Target: a bacterial DUF35 domain-containing protein

Target sequence: MATERPIRAMDPYAEQFWAYTLNKELRFQKCADCGKFRWPPGPTCDQCLSDAFEWATVTGRGKVLSWTTFRRSYFKEYPAPHTVIVLELDEGPLFVSYPVDIDVADLREGMVLSVCWTGGEDQYGAYNLPVFGPSPA

Starting binder sequence: GKKYRIYVDTPEGNFTADAEDDLVIASAISDDGKYIYKMYPEFPPGMLIVFKLKDNKPVPNADVYIYEYN

Every structure and outcome here is a computed prediction, and none has been tested in the laboratory.

## Step 1: G46M and I66D

Problem: The binder's loop residue Gly46 grazes target Phe70 and Phe75. Its Ile66, in strand 6, rests against target Phe70 and Tyr74 and makes a backbone hydrogen bond to Arg72. What do G46M and I66D do together?

Solution: They are predicted to destabilize the complex and are dropped. No reliable binding arrangement emerges. Placing a charge beside aromatic rings may be costly, but the two effects cannot be separated.

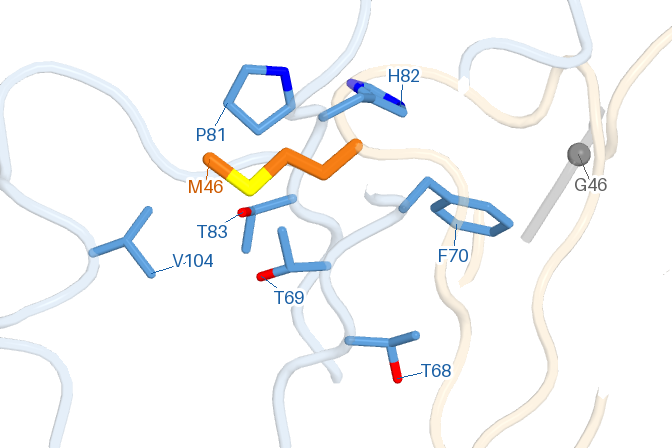
G46M overlaid on the earlier pose near target Thr68, Thr69 and Phe70, with the old side chain gray, the new one orange and target residues blue. In every panel, a dashed line is a polar contact in that particular model; the discussion ignores those that don't recur across predictions.

## Step 2: V64K

Problem: Binder Val64, in strand 6, lies against target Thr68 and Phe70 and pairs its backbone with Thr69 and Arg71. How does V64K fare?

Solution: The mutation is predicted to be harmful, so valine stays. The binder cannot be placed with confidence, perhaps because a long, charged side chain suits this partly nonpolar spot poorly.

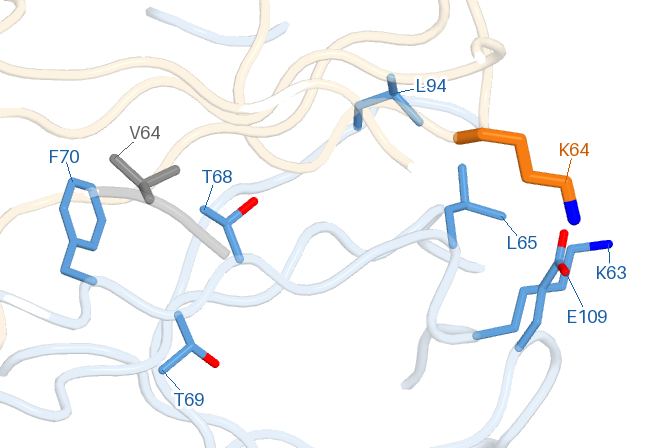
V64K overlaid on the earlier pose near target Thr68, Thr69 and Phe70.

## Step 3: Y37L and Y65W

Problem: Binder Tyr37, in strand 4, has no lasting contact with the target, while binder Tyr65, in strand 6, leans on target Arg71 and Arg72. What follows from Y37L with Y65W?

Solution: The pair is predicted to stabilize the complex, and both enter the working design. Leu37 makes no lasting contact either, and Trp65 meets the same arginines. Its larger ring may stack better with their charged groups, though neither mutation is tested alone.

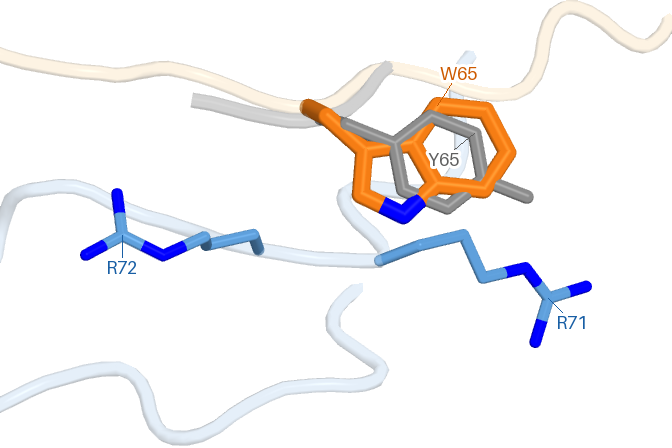
Y65W beside target Arg71 and Arg72.

## Step 4: E42I and L48K

Problem: The binder's loop residue Glu42 touches target Ala9. Its Leu48, in strand 5, contacts target Phe70 and forms a backbone hydrogen bond to Thr68. What is the effect of E42I with L48K?

Solution: This combination is predicted to be harmful and is set aside. No dependable pose results. Lysine is plausibly a poor partner for the Phe70 ring, but E42I could also contribute.

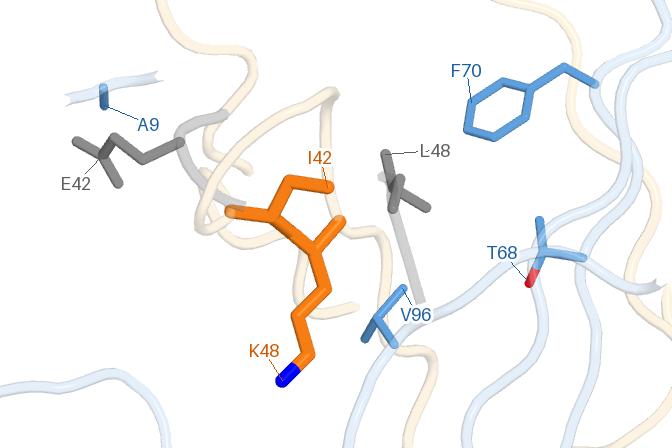
L48K and E42I with target Ala9, Thr68, Phe70 and Val96.

## Step 5: N61Y and D63Y

Problem: The binder's loop residue Asn61 lies against target Trp67 and hydrogen-bonds to it. Binder Asp63, in strand 6, forms a salt bridge with target Arg71. What happens with N61Y and D63Y?

Solution: They are predicted to destabilize the complex greatly, and neither is kept. The binder's position becomes uncertain. Tyrosine cannot form the salt bridge, and two bulky rings may disturb the pairing of the backbones.

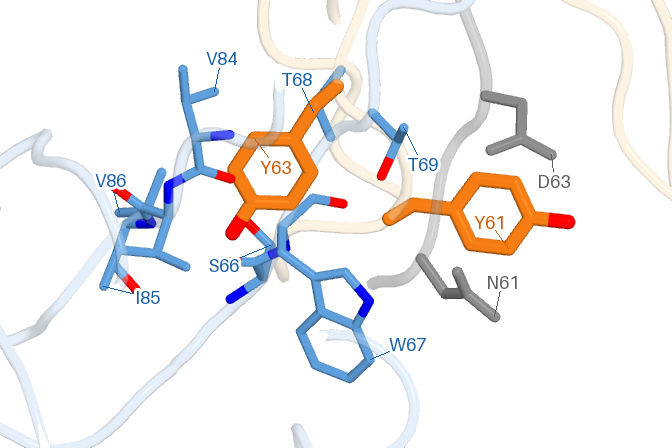
D63Y and N61Y overlaid on the earlier pose near target Ser66, Trp67, Thr68 and Thr69.

## Step 6: P45I and V64L

Problem: The binder's loop residue Pro45 touches target Pro6, and its Val64 sits against target Thr68 and Phe70. How do P45I and V64L compare with the working design?

Solution: They are predicted to be harmless but offer no gain, so neither is carried forward. Ile45 meets target Ser97, Tyr98 and Leu129, with a backbone hydrogen bond to His82. Leu64 keeps valine's packing partners, while binder Trp65 loses target Arg72. Gains and losses may cancel.

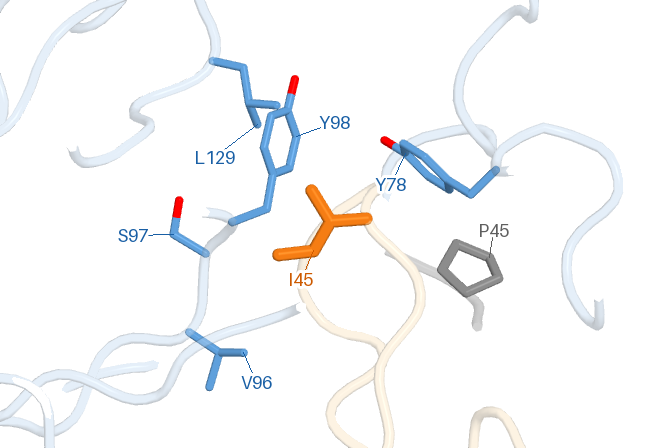
P45I near target Ser97, Tyr98 and Leu129, with the old binder overlaid on the new pose.

## Step 7: D63Q and V64H

Problem: Binder Asp63 pairs with the charge of target Arg71, and binder Val64 contacts target Thr68 and Phe70. What comes of D63Q with V64H?

Solution: The two are predicted to be very harmful and are discarded. No trustworthy arrangement is found. Losing the negative charge, putting a polar ring in valine's place, or both could be responsible.

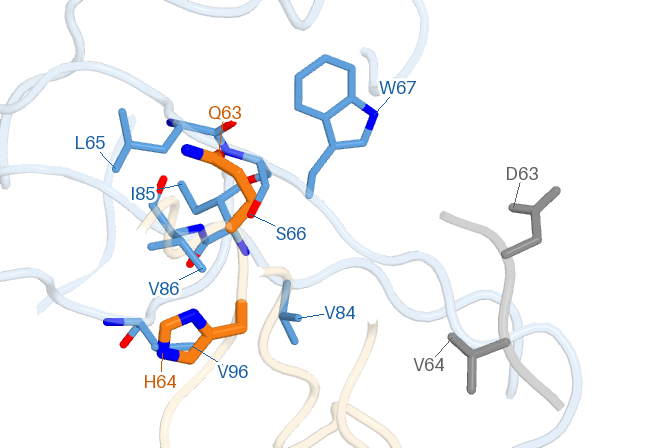
D63Q and V64H overlaid on the earlier pose near target Ser66, Trp67 and Val86.

## Step 8: V50L

Problem: Binder Val50, in strand 5, only brushes target Thr68. Does V50L make a difference?

Solution: It is predicted to destabilize the complex, so Val50 remains. Leucine also only brushes Thr68, and binder Pro60 loses contact with target Glu109. The local contacts do not explain the result.

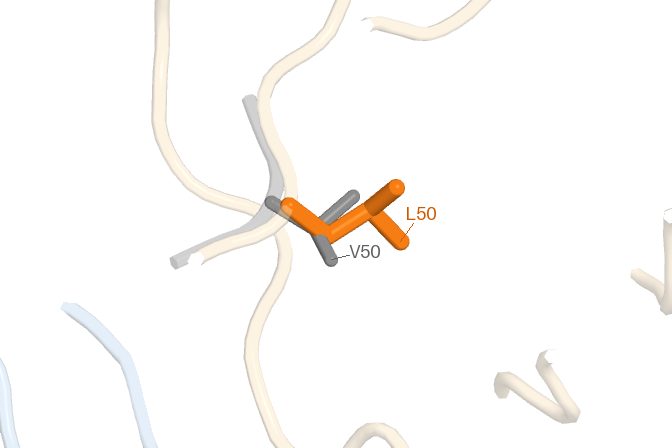
V50L, with no target residue near enough to draw.

## Step 9: P44L

Problem: Pro44, in a binder loop, makes glancing contact with target Tyr78, Tyr98 and Leu129. What does P44L do?

Solution: This mutation is predicted to be helpful and joins the working design. Leu44 settles against target Arg8, and binder Phe43 gains a backbone hydrogen bond with target Ala9. Binder Leu23 and Ile49 also reach target Phe75 and Ile85, respectively. Removing proline's rigid ring may let the loop fit more closely.

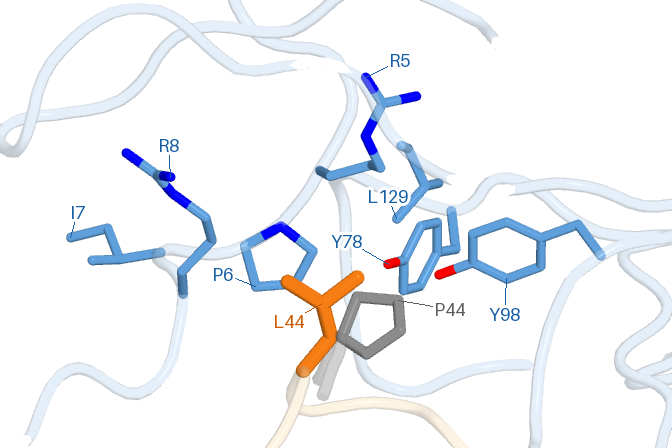
P44L with target Arg8, Tyr78, Tyr98 and Leu129.

## Step 10: E42Y

Problem: The binder's loop residue Glu42 now touches target Pro40. How does E42Y turn out?

Solution: Tyrosine is predicted to be harmful here and is not adopted. It contacts target Ala14, Trp39, Pro40 and Pro41 and hydrogen-bonds to the Ala14 backbone. However, binder Leu23, Tyr40 and Ile49 lose target Phe75, Trp39 and Val84, respectively. Accommodating the ring may cost more elsewhere than it gains locally.

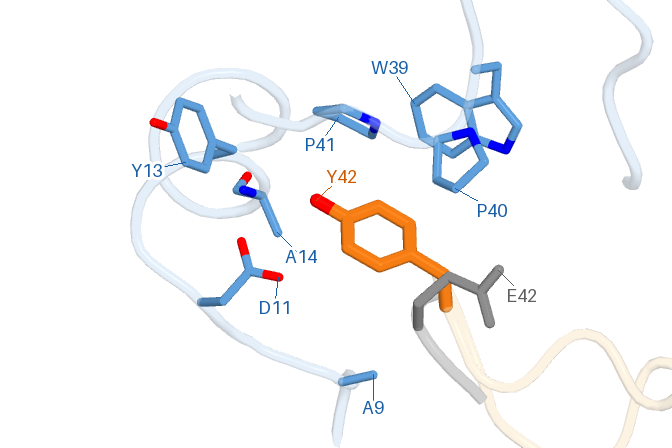
E42Y with target Ala14, Trp39, Pro40 and Pro41.

## Step 11: V64Y

Problem: Binder Val64 still rests on target Thr68 and Phe70, amid the backbone hydrogen bonds of strand 6. What about V64Y?

Solution: The change is predicted to destabilize the complex severely, and valine is retained. The variant has no reliable pose. A tyrosine ring is probably too large to fit while the backbones stay paired.

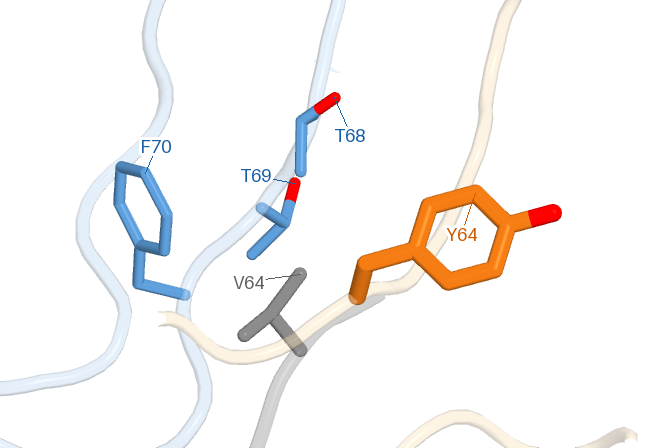
V64Y beside target Thr68, Thr69 and Phe70.

## Step 12: N61D

Problem: Binder Asn61, just before strand 6, holds target Trp67 through packing and hydrogen bonds. What results from N61D?

Solution: Aspartate is predicted to be harmful, so asparagine stays. The Trp67 contacts survive, but among several shifts elsewhere, binder Val59 loses its backbone hydrogen bond to target Ser66 and binder Ile49 loses target Ile85. The added charge may unsettle this loop.

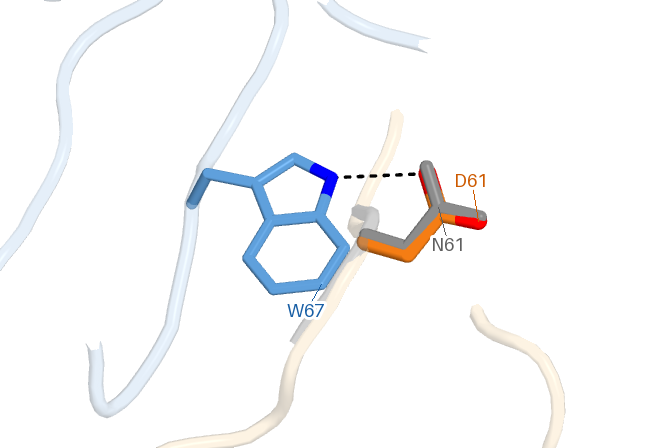
N61D beside target Trp67.

## Step 13: L23S

Problem: Leu23, in a binder loop, lies against target Tyr74 and Phe75. How does the complex respond to L23S?

Solution: The mutation is predicted to be harmless, with no advantage, and the working design keeps leucine. Ser23 makes no lasting target contact, which suggests that leucine's contacts here contribute little.

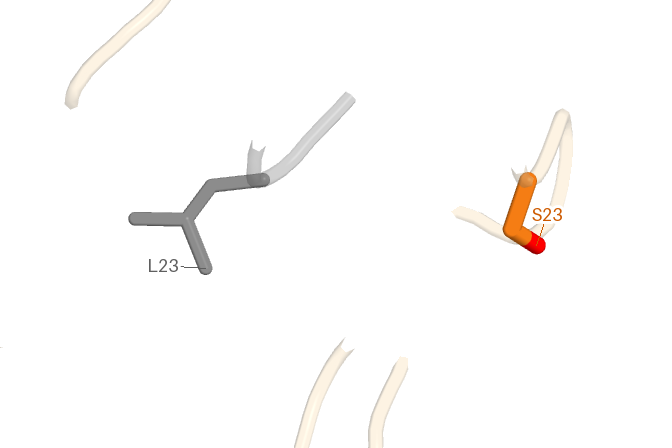
L23S, with the old binder overlaid on the new pose and no target residue near enough to draw.

## Step 14: Y67T

Problem: Binder Tyr67, in strand 6, rests against target Arg72. What is the outcome of Y67T?

Solution: It is predicted to destabilize the complex and is left out. Thr67 scarcely reaches Arg72, which also loses its contact with binder Trp65 and its hydrogen bond with the backbone of binder Ile66. The tyrosine ring may hold the arginine in place for these neighbors.

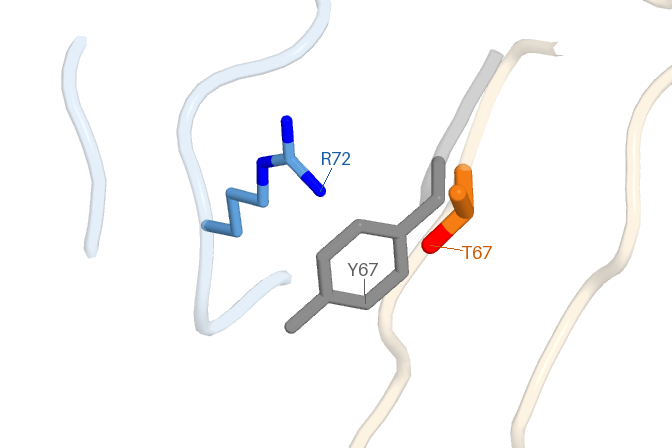
Y67T beside target Arg72.

## Step 15: I49F

Problem: Binder Ile49, in strand 5, contacts target Val84, Ile85, Val86 and Val96. What does I49F change?

Solution: Phenylalanine is predicted to stabilize the complex and is carried forward. It keeps those partners and adds target Ser66 and Trp67. The larger ring probably fills this hydrophobic patch more fully, outweighing some contacts lost elsewhere.

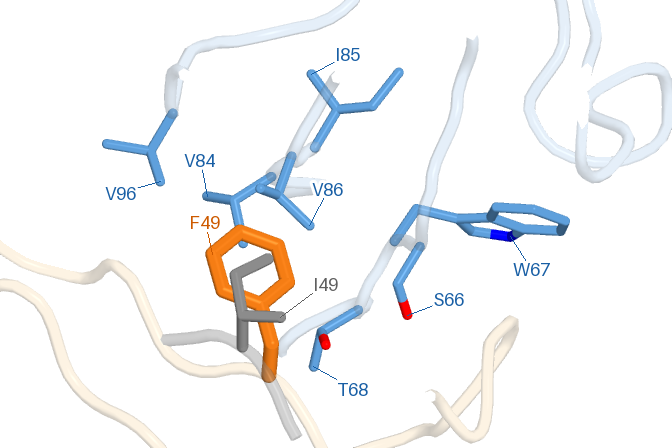
I49F with target Ser66, Trp67, Val84, Ile85, Val86 and Val96.

## Step 16: G46Y

Problem: The binder's loop residue Gly46 lightly touches target Phe70, Phe75 and Val84. How does G46Y fare?

Solution: It is predicted to be neutral, so glycine remains. Tyr46 lies against target Phe70, Tyr74 and Phe75, but binder Leu23 loses Tyr74. The ring may simply trade one contact for another.

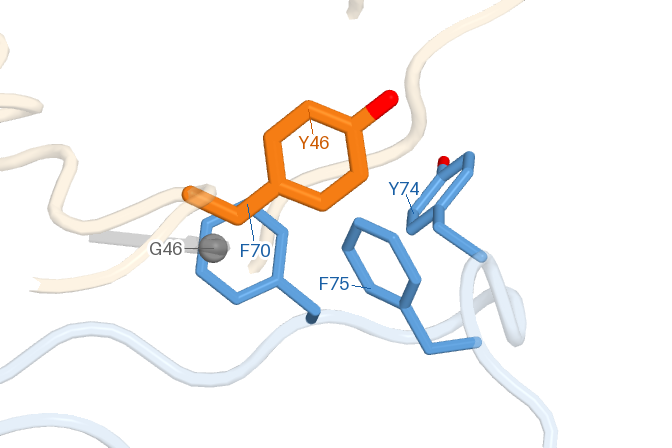
G46Y with target Phe70, Tyr74 and Phe75.

## What the target wants

The best design in the series carries Y37L, P44L, I49F and Y65W, and is predicted to form a far more stable complex than the starting binder.

Final binder sequence: GKKYRIYVDTPEGNFTADAEDDLVIASAISDDGKYILKMYPEFLPGMLFVFKLKDNKPVPNADVWIYEYN

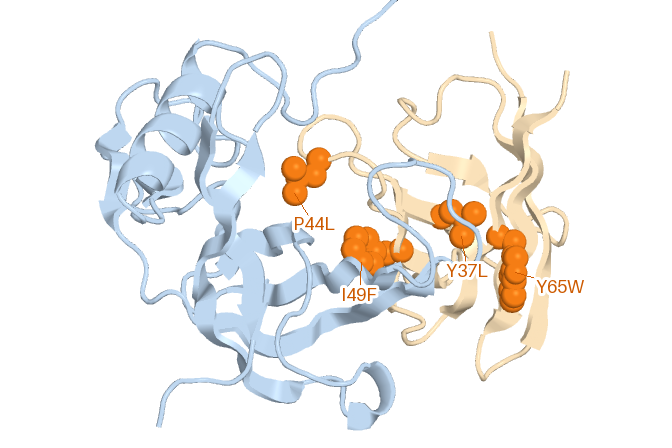
The whole final complex, with the target pale blue, the binder pale orange and the side chains that differ from the start as orange spheres.

The predictions favor a binder whose residues 61 to 66 form backbone hydrogen bonds along target Trp67 to Arg72. On the binder, they favor neutral asparagine at 61 and an aliphatic residue at 64: valine, or perhaps leucine. Aromatic rings at 65 and 67 suit the target's arginines. Binder Asp63, Leu48 and Ile66 appear worth keeping for their salt bridge and nonpolar contacts, though each is changed only alongside another mutation.

The modelled interface also rests on hydrophobic packing, with binder Phe49 on the target's valine-rich patch and binder Phe43 against target Phe17, Trp18 and Trp39. Leucine is preferred to proline at binder position 44, while 23 tolerates serine and 46 tolerates tyrosine.

The predictions argue against lysine or a bulky ring at binder position 64, aspartate at 61, threonine at 67, leucine at 50 and tyrosine at 42, where extra local contacts come with losses elsewhere.